The site on this DUF302 domain-containing protein from Bacillota is mostly helical, with glutamates, lysines and serines lying among isoleucines and a methionine. Covering such a surface displaces water from polar groups, so a binder has to supply new partners for them while fitting around their nonpolar neighbours.

Target sequence: MFDYTVTSQKSFQEAIDSLKEALISIKFGVLWELDVPGKLQEKGVQYKRNFRILEVCNPQKAKEALEADIRVGYFLPCKIVVYVKDDITQIGTIRPTTMIQMFNNTALHSFAHEVEQELIKAIDMAK

Starting binder, a 113-residue nanobody: QVQLQESGGGLVQPGGSLRLSCAASGTSISSKIMGWYRQAPGKERELVASILDDDRTGYAESVEGRFTISRDNVKNTLYLQMNSLKPEDTAMYYCRDSKYNSWGQGTQVTVSS

Co-folded model of the target and the binder:
Amino acid sequence: MFDYTVTSQKSFQEAIDSLKEALISIKFGVLWELDVPGKLQEKGVQYKRNFRILEVCNPQKAKEALEADIRVGYFLPCKIVVYVKDDITQIGTIRPTTMIQMFNNTALHSFAHEVEQELIKAIDMAK
Amino acid sequence: QVQLQESGGGLVQPGGSLRLSCAASGTSISSKIMGWYRQAPGKERELVASILDDDRTGYAESVEGRFTISRDNVKNTLYLQMNSLKPEDTAMYYCRDSKYNSWGQGTQVTVSS
Repeated sequence: MFDYTVTSQKSFQEAIDSLKEALISIKFGVLWELDVPGKLQEKGVQYKRNFRILEVCNPQKAKEALEADIRVGYFLPCKIVVYVKDDITQIGTIRPTTMIQMFNNTALHSFAHEVEQELIKAIDMAK
Repeated sequence: QVQLQESGGGLVQPGGSLRLSCAASGTSISSKIMGWYRQAPGKERELVASILDDDRTGYAESVEGRFTISRDNVKNTLYLQMNSLKPEDTAMYYCRDSKYNSWGQGTQVTVSS
């Protein structure tokens, strides 16, 4: 499965707040976030959908992954997205276990699975 | 009706300490996700600290090592111990109950010499 995406009864901002609370408590810092409609409108492009991209990182796990295979940097930092579709809040991420299949590097398998389980847990806490 | 009431703010010199309290009524704070936020004038509200339902805690990088979130389930009260305060910590501080998206009215912290 490419992604892990859940629906939430929370509002858009409410879900983002809860996601951030879960993430920092499992040692994933939010390095950067992008308010997609706000940024596009700033550049003169109209886009109305509530859509937020969060780039999140556990620094120790990032170091270990890069030491195992430097090309992991194409995927770092991990991304979690929050958006509203049909008035329902969605929270999702691409699965690290799917991403590492491109590298044919077995040293990444258990690591990717561990990170995926942590991201899923944070998303499940936030929904 | 869930109600959260912050207290313990005030004026303090740089390097000083304060302990904020968030007394909850109409809900239990045990085994749920709670957070402390702050908002400086003209800025967006930002997450400062959180405590998960299993008591794991996390902190914003700007306060890690200086602030400690905790809760007392008997008193139904969330705490934020704030040490080594800096002028940039000046803000209105709020607690949040994630389950109900409930916010307190806030308590002002002012750090100035």

All structures and binding outcomes here were computed by a prediction model, not measured. Residues are numbered sequentially along each chain, not by an antibody scheme. Every replacement was made in the binder, on the best design so far, called the baseline.

## Gly58→Ile

Gly58, in the binder's CDR2 loop, made a backbone hydrogen bond to target Ser25. The Gly58→Ile variant was predicted to bind far worse and was dropped. It had no reliable docked position, perhaps because a branched side chain could not fit where the backbone came so close to the target.

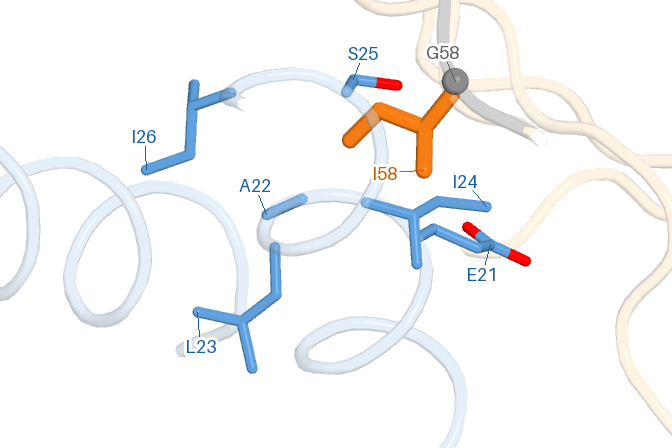
Gly58→Ile is overlaid on the baseline's pose, with the old residue gray, the new one orange and target residues Glu21 to Ile26 blue. Dashes in these pictures mark polar contacts in a single prediction; a bond that most other predictions lack is treated as absent in the text.

## Arg56→Leu

Arg56, in CDR2, sat near the like charge of target Lys121. With Arg56→Leu, predicted binding went down sharply. The complex became uncertain, suggesting that arginine's polarity or reach was worth more than any relief from repulsion.

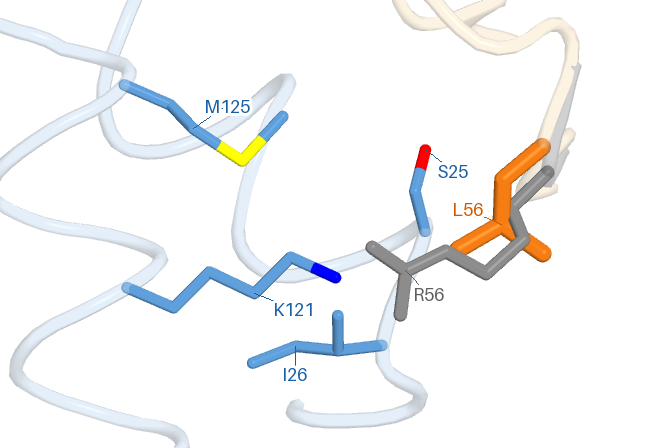
Arg56→Leu is shown with target Ser25, Ile26, Lys121 and Met125.

## Ser30→Arg and Lys32→Arg

Ser30 and Lys32, both in CDR1 and neither in steady contact with the target, became arginines together. This variant performed better than the baseline in the prediction, and both replacements were carried forward.

Neither arginine made a lasting contact, and binder Ile33 lost its packing against target Glu21. The contacts do not explain the gain, and neither replacement can be credited alone.

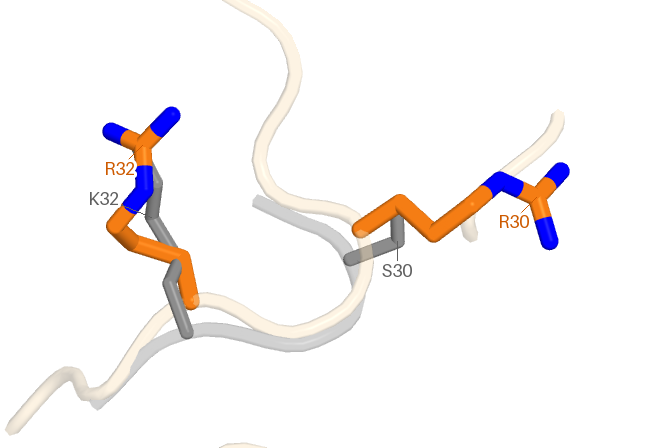
Ser30→Arg and Lys32→Arg are shown, with no target residue near enough to draw.

## Ser31→Asn

Ser31, between the new arginines, also lacked a steady target partner. Ser31→Asn left predicted binding about on par with the baseline and was not kept. The asparagine found no lasting partner either, which probably explains the indifference, although binder Ile33 again rested against target Glu21.

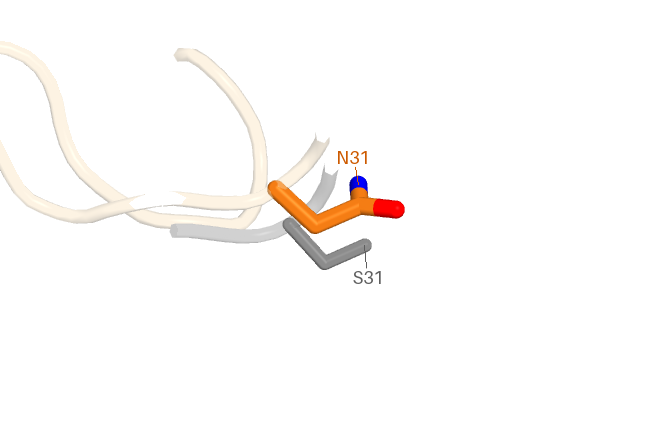
Ser31→Asn is shown, with no target residue within drawing range.

## Ser50→Glu and Arg96→Leu

Ser50, in CDR2, hydrogen-bonded to the target's Glu21 backbone and Ser25, and lay against its Glu21 and Ile24. Arg96, in CDR3, formed a salt bridge with target Glu21 and a hydrogen bond with target Ser18. With Ser50→Glu and Arg96→Leu, the modelled interaction was strongly disfavoured.

No dependable binding mode emerged. Adding an acid beside target Glu21 while removing its positive partner plausibly created repulsion, though the two effects cannot be separated.

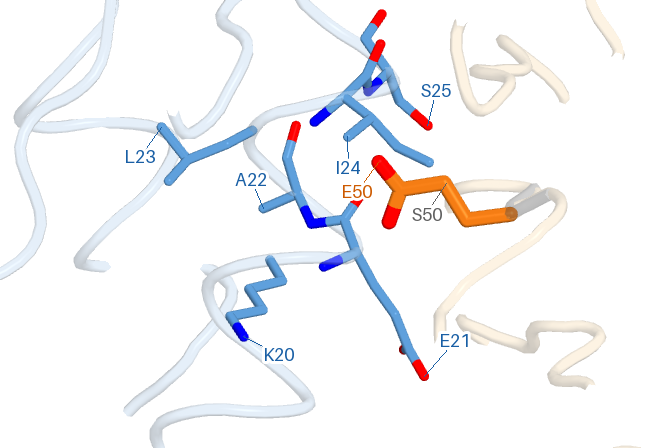
Ser50→Glu is overlaid on the baseline's pose beside target residues Lys20 to Ser25.

## Arg56→Tyr and Thr57→Leu

In CDR2, Arg56 lay near target Lys121, and the Thr57 backbone hydrogen-bonded to target Lys27. After Arg56→Tyr and Thr57→Leu, expected affinity decreased greatly. The binder could not be placed with confidence. Losing the arginine may have been enough, as it was earlier, so the role of Leu57 remained unknown.

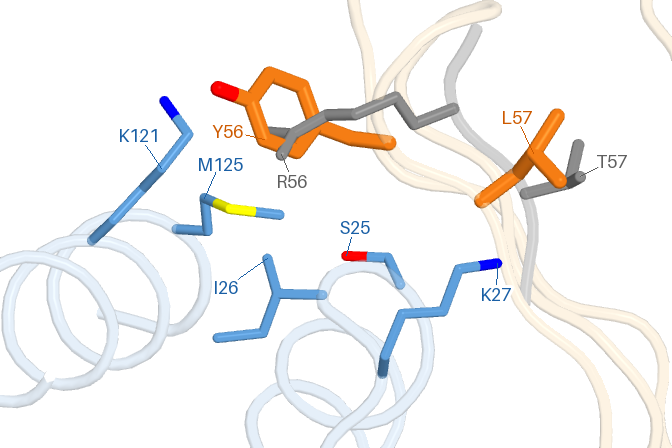
Arg56→Tyr and Thr57→Leu are shown with target Ser25, Ile26, Lys27 and Lys121.

## Asn101→Gly

Asn101, in CDR3, leaned against target Glu14. The Asn101→Gly variant was dropped, its computed binding being far worse.

The glycine only grazed that glutamate. Binder Ser98 gained hydrogen bonds to target Ser18 and Glu21, while binder Ser50 lost its packing with target Ile24. In this baseline, the new bonds apparently did not compensate for lost packing or a looser loop.

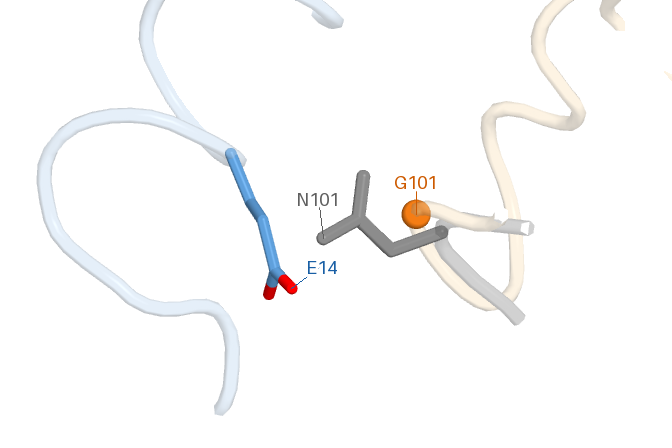
Asn101→Gly is shown beside target Glu14.

## Leu52→Phe

Leu52, in CDR2, rested on target Ser25 and Met125. With Leu52→Phe, predicted binding fell steeply.

The ring touched target Ala22, Ser25, Ile26, Lys121 and Met125. Binder Ile33 reached target Ala22, binder Asp53 formed a salt bridge with target Lys121, and the backbone hydrogen bond to target Ser25 passed from binder Gly58 to Ser50, which lost contact with target Ile24. Broader contact did not make a better design, and these changes offer no clear reason why.

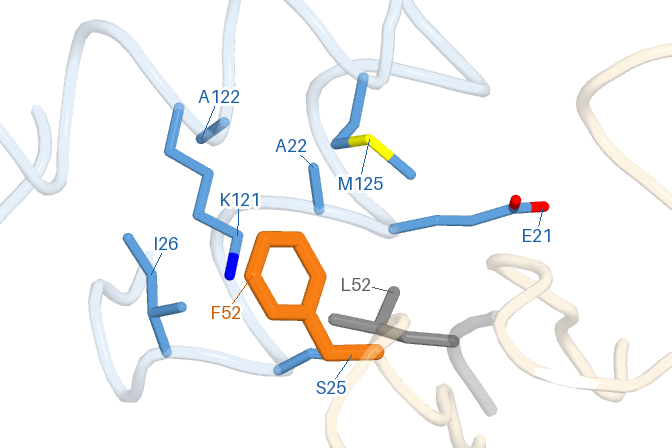
Leu52→Phe is shown with target Ala22, Ser25, Ile26, Lys121 and Met125.

## Gly58→Ala

Gly58→Ala added just a methyl group where the CDR2 backbone bonded to target Ser25. It made the binder far inferior to the baseline in predicted binding. As with isoleucine, no trustworthy complex formed, suggesting that this position needed glycine's small size or backbone freedom.

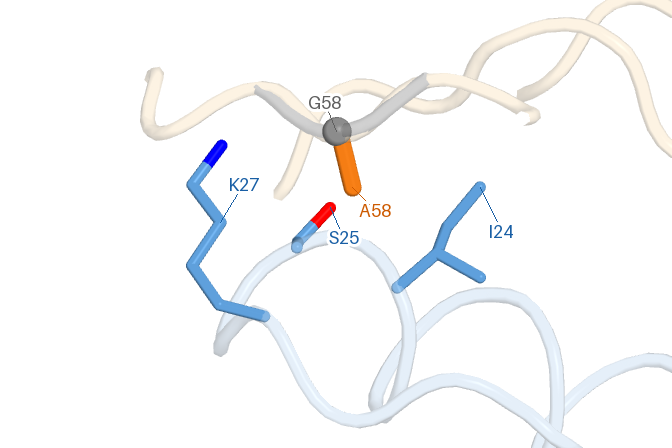
Gly58→Ala is overlaid on the baseline's pose near target Ile24, Ser25 and Lys27.

## Leu52→Ser

Leu52→Ser put a small polar group where leucine had covered target Ser25 and Met125. The computed interaction was heavily disfavoured. The docking became unreliable, probably because serine was too short to cover this partly nonpolar patch.

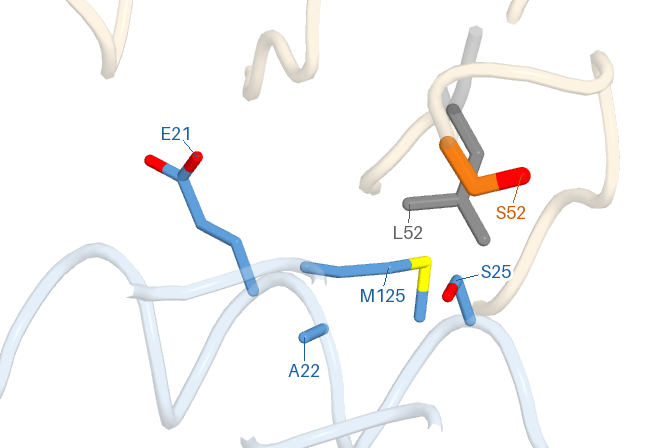
Leu52→Ser is shown with target Glu21, Ala22, Ser25 and Met125.

## Ser50→Ile

Ser50→Ile replaced the serine that bonded to target Glu21 and Ser25 and touched target Ile24. Expected affinity decreased sharply. There was no convincing pose; isoleucine lacks a hydroxyl and was presumably too bulky as well.

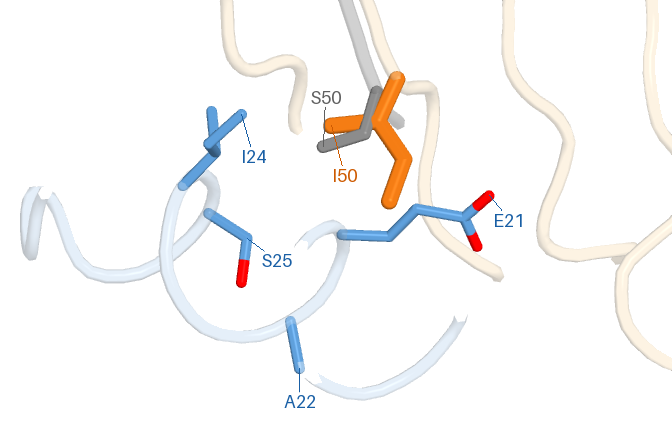
Ser50→Ile is shown with target Glu21, Ala22, Ile24 and Ser25.

## Ser50→Thr

Ser50→Thr retained a hydroxyl at the position facing target Glu21 and Ser25, and added a methyl. The variant was predicted to bind far worse and was discarded. Its placement was again uncertain, so a hydroxyl alone seemed insufficient: the branch may have crowded the helix or misdirected the hydroxyl.

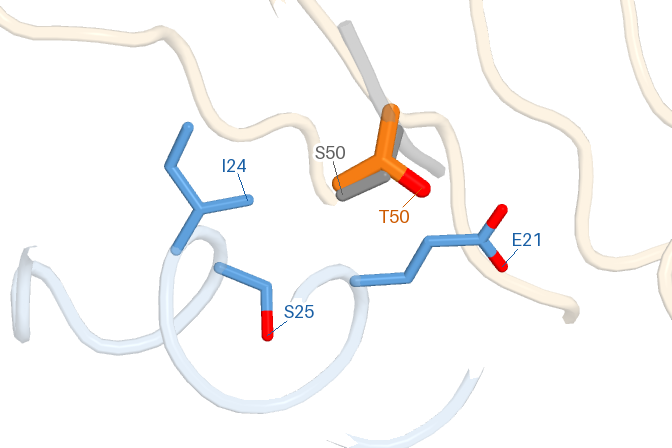
Ser50→Thr is shown with target Glu21, Ile24 and Ser25.

## Ser50→Gly

Ser50→Gly removed the side chain nestled among target Glu21, Ile24 and Ser25. Modelled binding went down a long way. No well-defined complex resulted, and the series suggests that this position needed both small size and a hydroxyl.

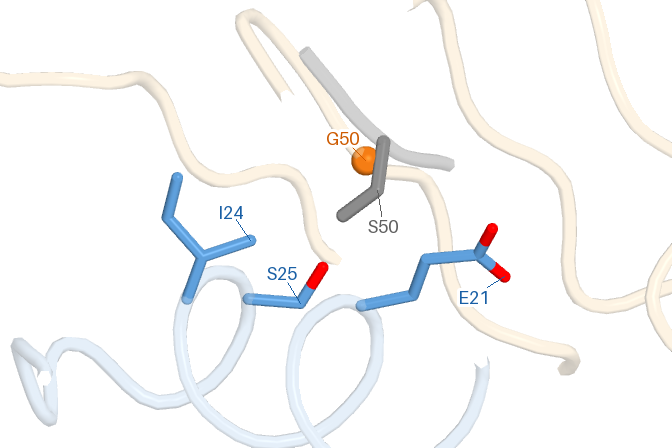
Ser50→Gly is shown with target Glu21, Ile24 and Ser25.

## Leu52→Tyr

Leu52→Tyr placed a phenol ring where leucine had met target Ser25 and Met125. The variant performed better in the prediction and became the baseline.

The tyrosine lay against target Ala22, Ser25, Ile26 and Lys121, and binder Ile33 gained packing with target Glu21 and Ala22. The backbone bond to target Ser25 moved from binder Gly58 to Ser50, and binder Leu47 and Ser50 both let go of target Ile24. Phenylalanine had caused a similar rearrangement with the opposite outcome. The hydroxyl may have suited the ring to the polar edge of this patch, although no hydrogen bond from it was seen.

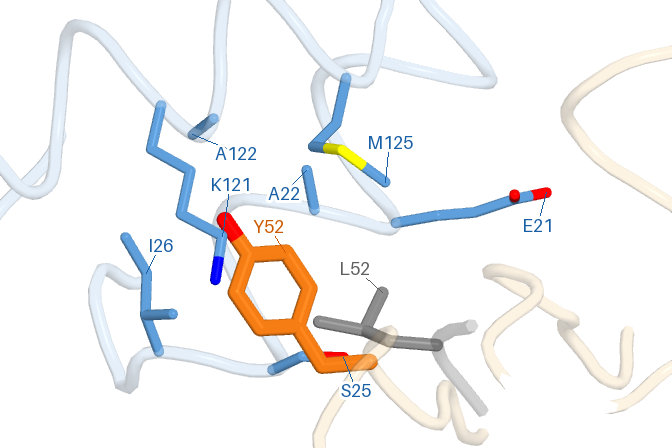
Leu52→Tyr is shown with target Ala22, Ser25, Ile26, Lys121 and Met125.

## Ser50→Gly and Asp54→Asn

In CDR2, Ser50 still hydrogen-bonded to target Glu21 and Ser25, whereas Asp54 merely brushed target Lys121. Together, Ser50→Gly and Asp54→Asn made predicted binding far inferior to the baseline's. The pose became doubtful. Losing the serine probably sufficed, as before, but Asp54→Asn was never tested alone.

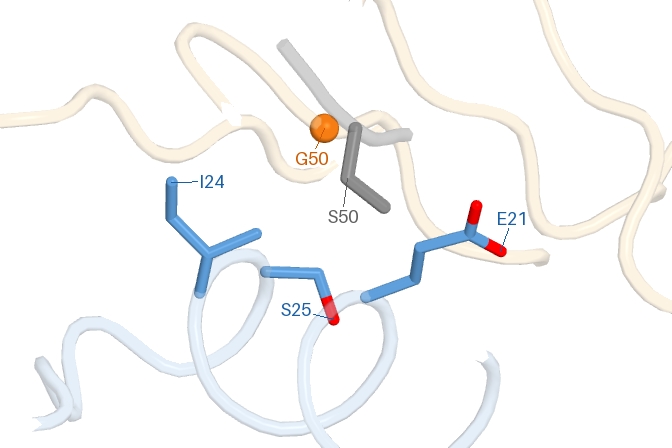
Ser50→Gly from this pair is shown with target Glu21, Ile24 and Ser25.

## Asn101→Gly alongside Tyr52

Asn101→Gly was tried again, on a baseline where the asparagine both touched and hydrogen-bonded to target Glu14. The modelled interaction was favoured, and the replacement was kept.

Gly101 had no steady target contact, so the contacts do not account for the gain. Since the two baselines differed only at binder position 52, the tyrosine may have seated the binder in a way that benefited from a more flexible CDR3.

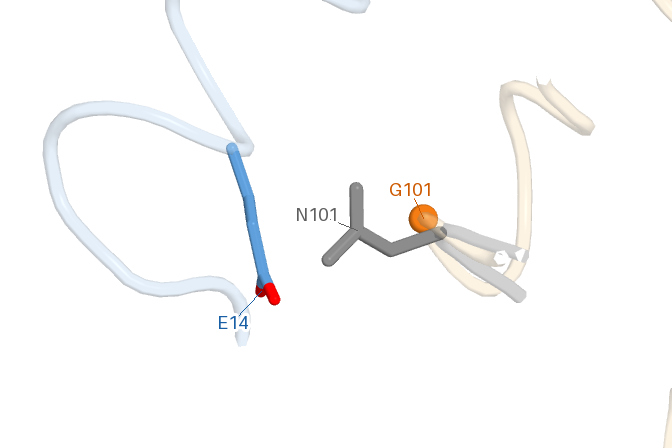
Asn101→Gly is shown next to target Glu14.

## Arg56→Lys

Binder Arg56 now lay against target Ile26 and formed a salt bridge with target Glu118, while remaining near target Lys121. With Arg56→Lys, expected affinity decreased greatly. The lysine only skimmed target Ser25 and Ile26 and made no salt bridge, suggesting that arginine's reach and broad guanidinium group mattered beyond its charge.

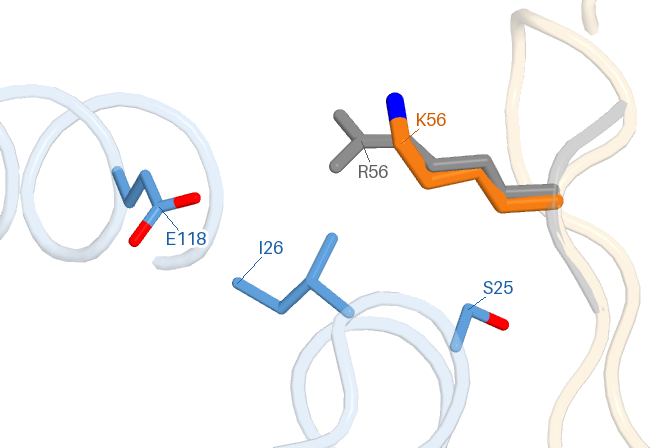
Arg56→Lys is shown with target Ser25, Ile26 and Glu118.

## What the target wants

The best design carried Ser30→Arg, Lys32→Arg, Leu52→Tyr and Asn101→Gly. It was predicted to bind far better than the start, with a confidently modelled interface.

Final sequence: QVQLQESGGGLVQPGGSLRLSCAASGTSIRSRIMGWYRQAPGKERELVASIYDDDRTGYAESVEGRFTISRDNVKNTLYLQMNSLKPEDTAMYYCRDSKYGSWGQGTQVTVSS

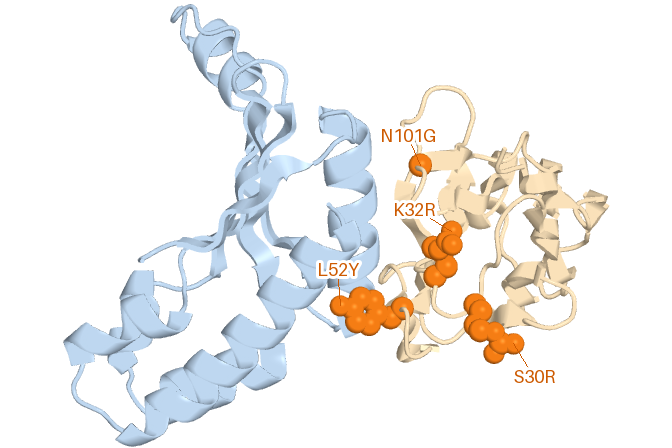
The final complex is shown with the target pale blue, the binder pale orange and the side chains changed from the start as orange spheres.

The predictions favour a binder that surrounds target Glu21, with Tyr37, Ser50 and Ser98 supplying hydrogen bonds, Arg96 a countercharge, and Ile33 and Leu47 packing. Of these binder residues, only Ser50 was varied alone, and nothing tried could replace it. On the adjoining patch they favour binder Tyr52 across target Ala22, Ser25 and Ile26, with binder Arg56 reaching target Glu118 and binder Asp53 paired with target Lys121.

They argue against side chains at binder position 58, against phenylalanine or serine at 52, and against giving up Arg56, even for lysine. Outside the steady contacts, they favour the binder's Arg30 and Arg32 as a pair, and Gly101 only once Tyr52 is in place.